# Side-chain edits in a minibinder against a response regulatory domain

The target is a response regulatory domain-containing protein from Alphaproteobacteria, and the sequence used may represent only one of its domains.

Target sequence: MLSKRRLLVVDDEPDIARYIGQVAEGLGYETRVTTDAGTFKESFNGFEPDVIILDVVMPEIDGIELVKFLATQECGARILVISGYAQRYLDNTKALGEAFGLNSVTAMSKPIELPKLEEFLNAA

Starting minibinder, 67 residues: SKEEEKLKEEMFDLMEKAIKLVKEKKLAKNEEASKFLKAFLKKIKNDEFDKESIKELNKFLDKIKKQ

Here is the predicted structure of the unmutated complex.
């Protein structure tokens, strides 16, 4: 029996974060949903996620600081960065994460298309 | 405005170049470089598109090209 994959989500829009978590749970993930940077960082340490979904444009949260945080952890998780802001911002954020040492960063613009989200989650 | 959109595109172009150069020079773990790139991308996120920011990024690019 394969162990459950673990998903950690941060998005300060609770309905979006919950929706992503529900989709992932339907695919067999154990999920934790967070809406702020502090809770995200605490959950990261205790949960050891295999997949992380991170909104990088949040009014009260510095998403770039979270990307840097993940890079300092040398984590092996697959990372999906999402944003409703311009595609080029999302592309720059992905490239910056890779420059910081993150190896498995994917970018997806909001609104999140269900088939693309499922494809990303299933690829692990 | 059209002027604002032009500044926005230029800042994105320069940011992309800066990230690539920082990676090529292996300066991503350098605190000064990483702090500058994060601050600049934050300006983009906040819609702070101006000529002074472009001048600052070009100065940064010139600095790291010398390394």
């Amino acid at each position: 029996m394969l162990s459950k994959r673990r998903l950690l989500v941060v998005d300060d829009e609770p309905d979006i974060a919950r929706y992503i978590g529900q989709v992932a749970e339907g695919l067999g993930y154990e999920t934790r949903v967070t809406t702020d940077a502090g809770t995200f960082k605490e959950s990261f340490n205790g949960f050891e996620p295999d997949v992380i979904i991170l909104d990088v444009v949040m009014p009260e949260i510095d998403g770039i600081e979270l990307v840097k945080f993940l890079a300092t952890q040398e984590c092996g998780a697959r990372i999906l960065v999402i944003s409703g802001y311009a595609q080029r911002y999302l592309d720059n954020t992905k490239a910056l994460g890779e420059a910081f040492g993150l190896n498995s960063v994917t970018a997806m613009s909001k609104p999140i298309e269900l088939p693309k989200l499922e494809e990303f989650l299933n690829a692990a | 405005s059209k002027e604002e959109e032009k500044l926005k595109e230029e800042m994105f172009d320069l940011m992309e170049k800066a990230i690539k150069l920082v990676k090529e020079k292996k300066l991503a773990k350098n605190e000064e470089a990483s702090k500058f790139l994060k601050a600049f991308l934050k300006k983009i996120k906040n819609d702070e598109f101006d000529k002074e920011s472009i001048k600052e990024l070009n100065k940064f690019l010139d600095k790291i090209k010398k390394q």

The target site combines helical residues (Ile64, Glu65, Lys68 and a stretch from Arg88 to Phe100) with the loop residues Val57, Asp62 and Tyr85. The binder meets it mainly through its first two helices. All structures and outcomes here are computed from predicted interfaces rather than measured. Each mutant is compared with the working design, the best one so far.

## Lys45Phe

Binder Lys45, in the second helix, rests against target Val57 and Tyr89. The predicted verdict on Lys45Phe is that it strongly destabilizes binding. No reliable pose emerges, perhaps because a rigid ring cannot fit where flexible lysine does.

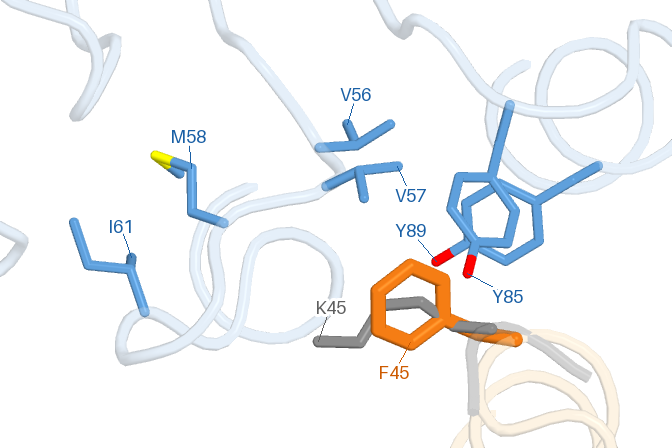
Lys45Phe near target Val57, Tyr85 and Tyr89, with the old side chain gray, the new one orange and target residues blue. Throughout, dashed lines are the polar contacts of just the one model drawn; the text goes by what most predictions agree on, which may be fewer bonds.

## Lys45Pro

Proline next replaces the same lysine beside Val57 and Tyr89. With this edit, binding is predicted to be better, and the mutant becomes the working design. Pro45 keeps both contacts and adds Tyr85, suggesting that a compact ring suits these tyrosines. Binder Ile44 also packs against Tyr85 and Lys42 reaches target Asp62, although binder Asp47 loses its hydrogen bond to Tyr85 and Ala28 leaves target Ala99.

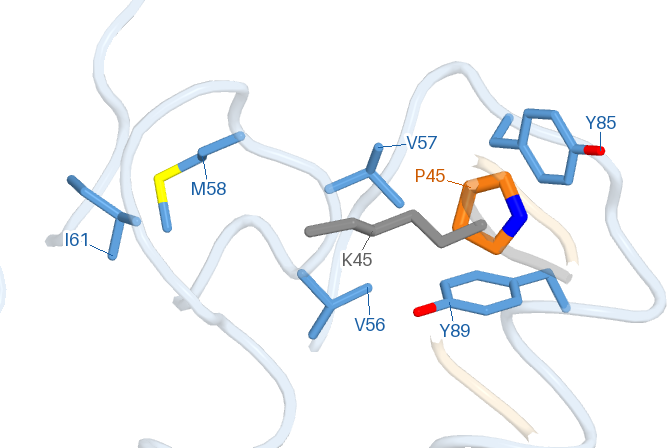
Lys45Pro among target Val57, Tyr85 and Tyr89.

## Ala28Lys

Ala28, in a binder loop, touches target Phe100. The predicted consequence of Ala28Lys is that binding deteriorates sharply. Lysine still reaches Phe100, but binder Lys38 loses contact with target Lys68 and Phe100. The longer, charged side chain may disturb neighboring packing.

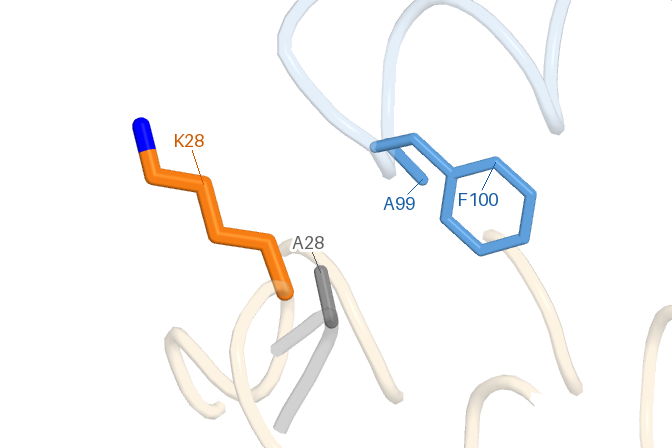
Ala28Lys beside target Ala99 and Phe100.

## Glu16Tyr and Pro45Leu

Glu16, in the binder's first helix, forms a salt bridge with target Arg88, while Pro45 contacts Val57, Tyr85 and Tyr89. Upon both edits, the complex is predicted to form far less readily. The model finds no convincing arrangement, and either enlargement could be responsible.

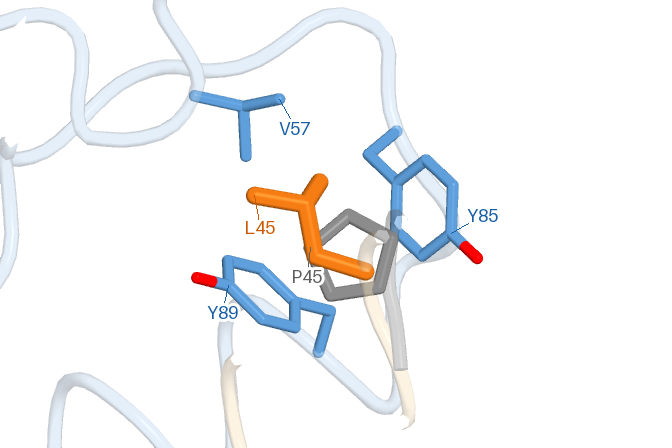
Pro45Leu near target Val57, Tyr85 and Tyr89.

## Leu41Met

Leu41, in the binder's second helix, lies against target Ile64, Tyr89, Asn92 and Thr93. Swapped into the working design, methionine boosts predicted binding and is carried forward. It retains these partners and adds a backbone hydrogen bond to Tyr89, while binder Met15 draws away from Asn92. An unbranched, flexible side chain may let the helix settle more closely.

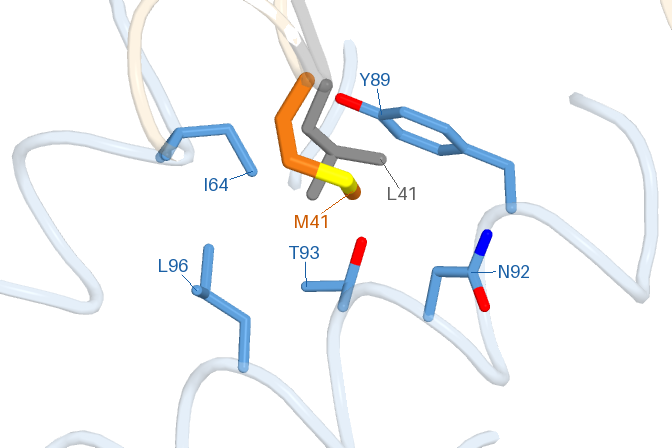
Leu41Met amid target Ile64, Tyr89, Asn92 and Thr93.

## Glu16Lys

This edit reverses the charge of binder Glu16, a partner of target Arg88. The verdict is roughly neutral for predicted binding, and the working design stays. Lys16 gives up the salt bridge and only grazes target Asn92, so that bridge appears dispensable.

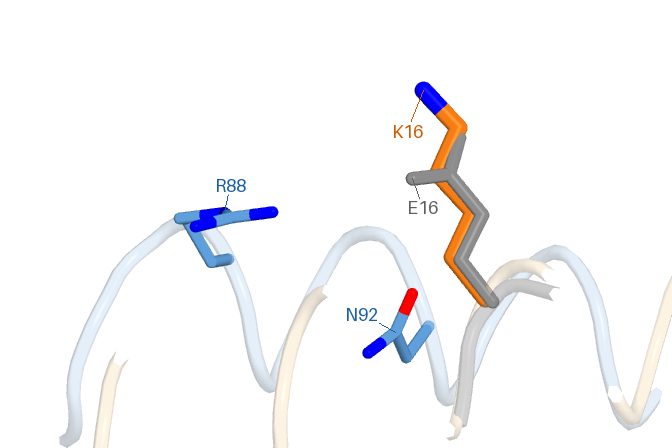
Glu16Lys near target Arg88 and Asn92.

## Lys23Phe and Pro45His

Binder Lys23, in the first helix, touches target Ala99, and Pro45 sits against Val57, Tyr85 and Tyr89. If both become aromatic, binding is expected to be far poorer. No dependable complex is modelled. Crowding at position 45 would echo the phenylalanine mutant, but the two effects cannot be separated.

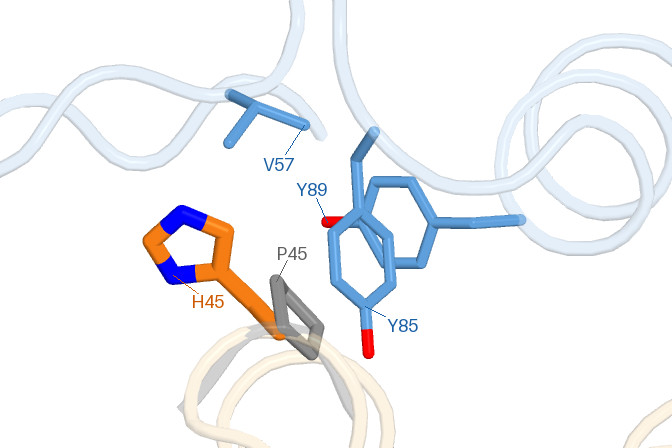
Pro45His beside target Val57, Tyr85 and Tyr89.

## Glu16Ala

Here binder Glu16, still paired with target Arg88, is trimmed to a methyl group. Predicted binding improves, and Ala16 joins the working design. It merely brushes Asn92, so new contacts do not explain the gain. Alanine may stabilize the helix or relieve crowding that both glutamate and lysine cause.

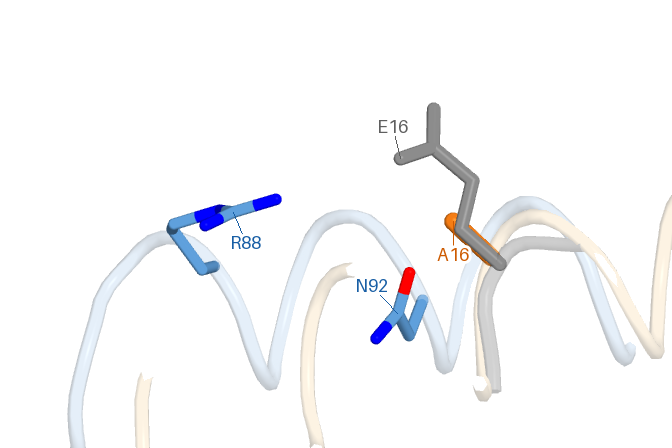
Glu16Ala near target Arg88 and Asn92.

## Ala28Lys with Met41 and Ala16 present

Binder Ala28 still touches target Phe100 when lysine is tried again. Upon this edit, the complex is expected to form much less readily. This time no credible pose is found, reinforcing the inference that a long, charged residue suits this nonpolar spot badly.

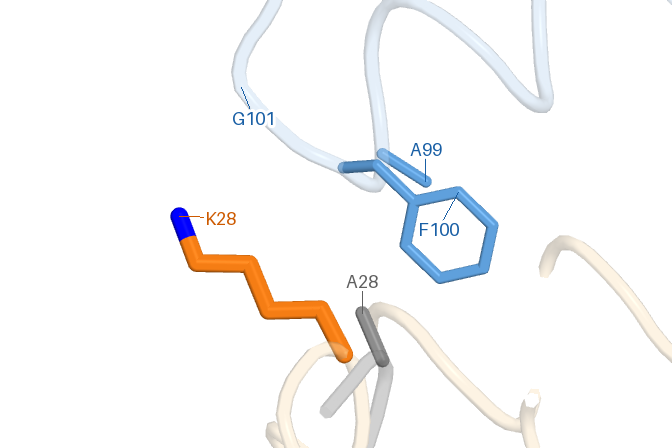
Ala28Lys near target Ala99, Phe100 and Gly101.

## Ile19Pro

Ile19, in the binder's first helix, covers target Asn92, Ala95 and Leu96. Placed in the working design, proline severely impairs predicted binding. The binder's placement becomes uncertain, probably because proline both removes hydrophobic surface and interrupts the helix's hydrogen bonding.

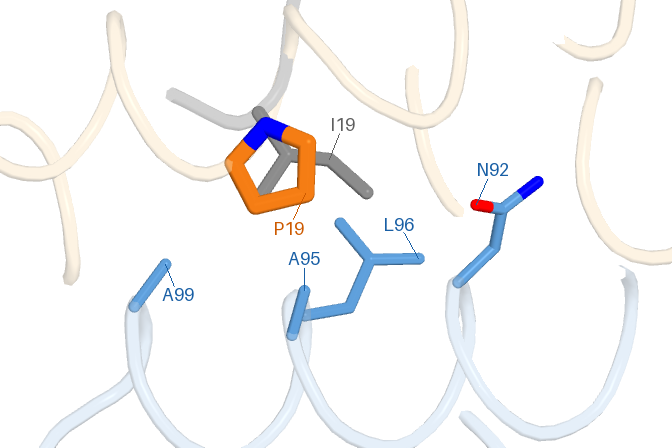
Ile19Pro facing target Asn92, Ala95 and Leu96.

## Lys23Tyr

Tyrosine replaces binder Lys23, which contacts target Ala99. The computed verdict is strongly destabilizing for binding. The binder adopts a different pose, with Tyr23 against target Tyr85, Ala86 and Tyr89. The ring may favor this aromatic patch at the expense of the original interface.

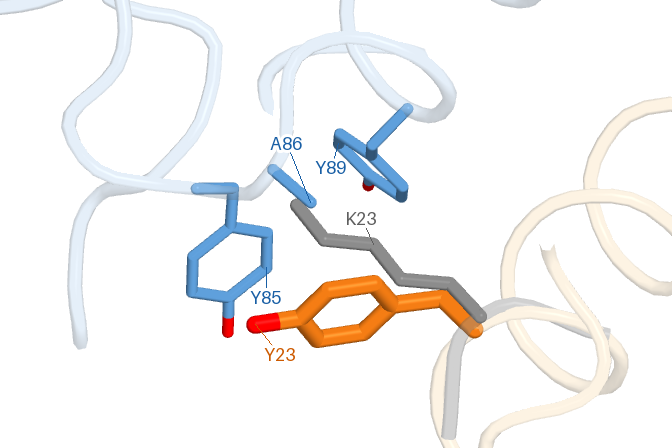
Lys23Tyr near target Tyr85, Ala86 and Tyr89, with the old binder laid onto the new pose.

## Ile19His and Ser34Glu

Binder Ile19 packs against target Asn92, Ala95 and Leu96, whereas Ser34, in the second helix, lightly contacts Lys68 and Phe100. If both edits are made, predicted binding is much poorer, and no trustworthy pose results. A polar ring against Leu96 is a plausible cause, though the glutamate may contribute.

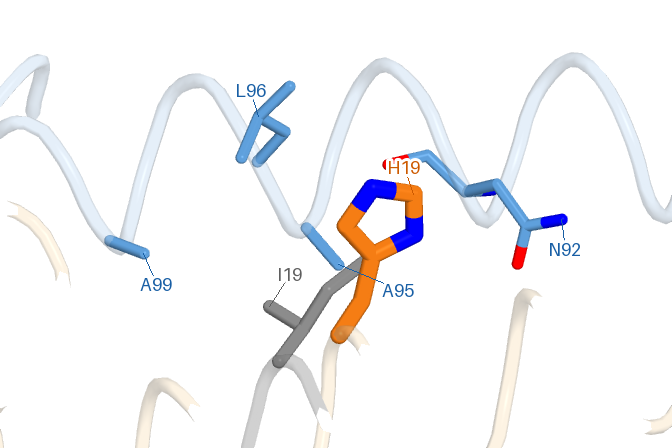
Ile19His facing target Asn92, Ala95 and Leu96.

## Lys42Phe

Lys42, in the binder's second helix, forms a salt bridge with target Asp62. With phenylalanine there, predicted binding deteriorates. The ring still touches Asp62 but cannot pair with its charge, a loss that a new hydrogen bond from binder Ser34 to target Lys68 apparently fails to offset.

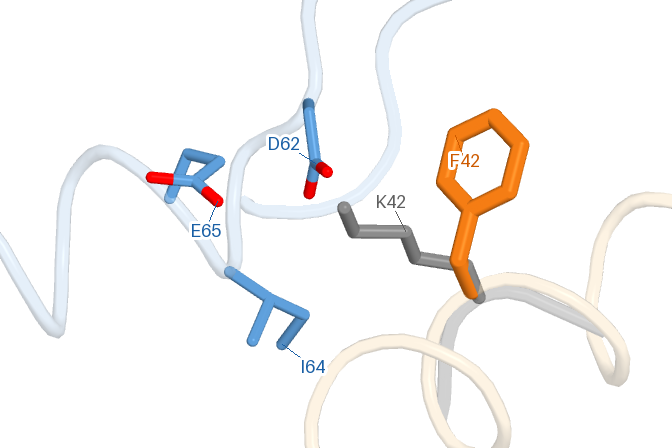
Lys42Phe near target Asp62, Ile64 and Glu65.

## Met15Ala

Met15, in the binder's first helix, now makes only glancing contact with target Asn92. Upon its shortening to alanine, the complex is predicted to form far less readily, with no well-defined pose. So slight a contact cannot explain this, and methionine may instead support the binder's own fold.

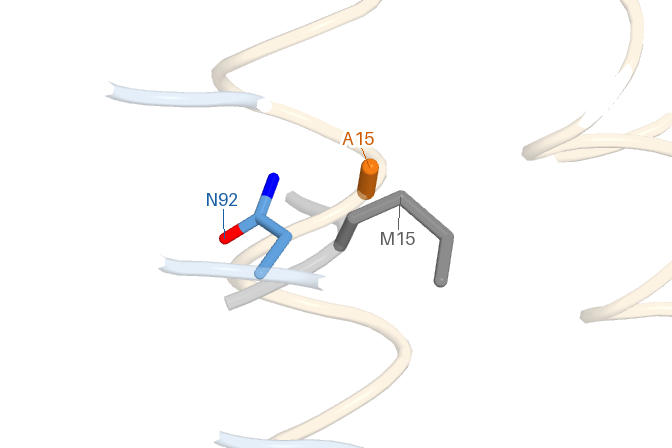
Met15Ala beside target Asn92.

## Asp13Arg

Asp13, also in the binder's first helix, makes a salt bridge with target Arg88. Swapped into the working design, arginine impairs predicted binding. It holds no lasting target contact, probably because repulsion replaces attraction. Charge reversal thus costs more here than at position 16.

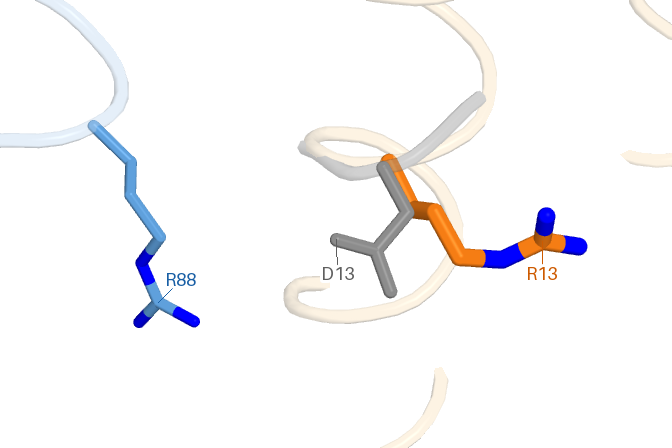
Asp13Arg near target Arg88.

## Met41Leu

Binder Met41 contacts target Ile64, Tyr89, Asn92 and Thr93, with a backbone hydrogen bond to Tyr89. Restoring leucine is judged strongly destabilizing for predicted binding. The packing partners remain, but that bond disappears, as do binder Phe12's backbone hydrogen bond to Asn92 and Ala28's contact with Phe100. Methionine seems to help seat the wider interface.

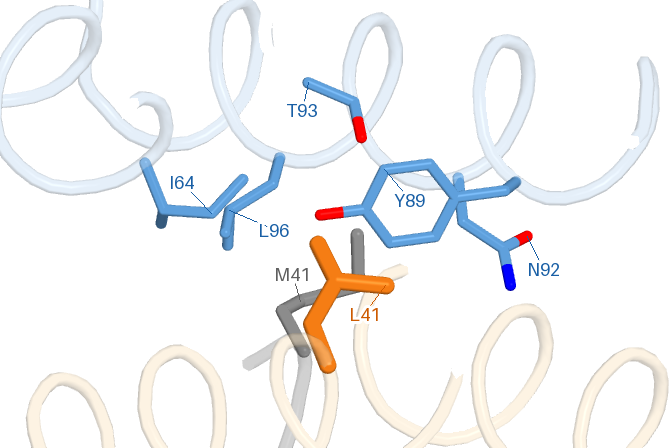
Met41Leu amid target Ile64, Tyr89, Asn92 and Thr93.

## Phe12Leu and Lys38Ile

Binder Phe12, in the first helix, touches target Tyr85, Ala86, Arg88 and Tyr89 and has a backbone hydrogen bond to Asn92. Lys38, in the second, lies against target Ile64, Glu65, Lys68 and Phe100, forming a salt bridge with Glu65. If both edits are made, binding is predicted to be better, and both are kept.

Leu12 relinquishes Tyr85 and Ala86, while Ile38 keeps its neighbors without the salt bridge. Binder Lys8 gains a hydrogen bond to Tyr85, and Ser34 packs against Phe100. Leucine may make room for Lys8, and isoleucine may suit Ile64 and Phe100, but neither edit can be credited alone.

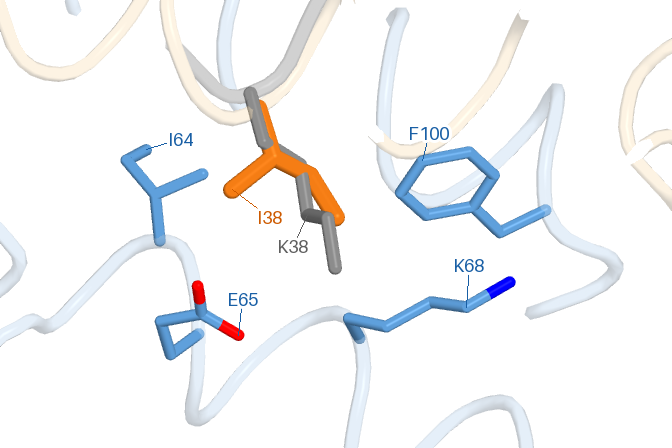
Lys38Ile among target Ile64, Glu65, Lys68 and Phe100.

## What the target wants from a binder

The best design carries Phe12Leu, Glu16Ala, Lys38Ile, Leu41Met and Lys45Pro. Its predicted binding is far better than that of the start, and its interface is modelled with confidence.

Final sequence: SKEEEKLKEEMLDLMAKAIKLVKEKKLAKNEEASKFLIAFMKKIPNDEFDKESIKELNKFLDKIKKQ

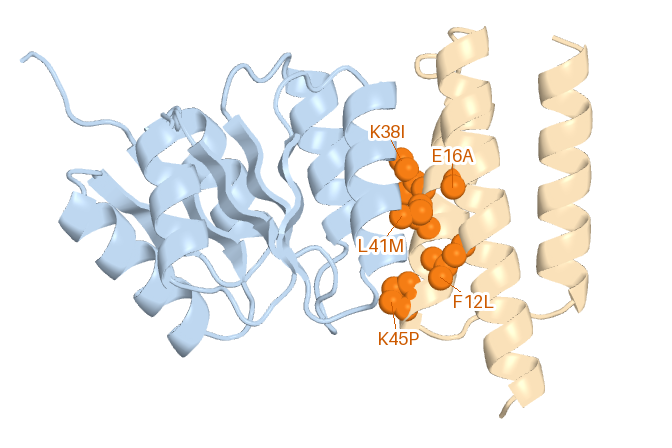
The final complex, with the target pale blue, the binder pale orange and side chains that differ from the start as orange spheres.

The predictions favor a largely nonpolar binder face. It has flexible methionine at 41 against target Ile64 and Tyr89, compact proline at 45 beside Val57 and the tyrosines, and Ile19 and Leu37 on Leu96. Leu12 and Ile38 are favored as a pair, alanine suits positions 16 and 28, and Met15 is worth retaining despite its marginal target contact.

Around this face, the models favor complementary charges, with binder Glu9 and Asp13 toward target Arg88, and Lys42 toward Asp62 and Glu65. They disfavor phenylalanine at 42 or 45, tyrosine at 23, lysine at 28, arginine at 13, proline at 19, alanine at 15 and a return to leucine at 41.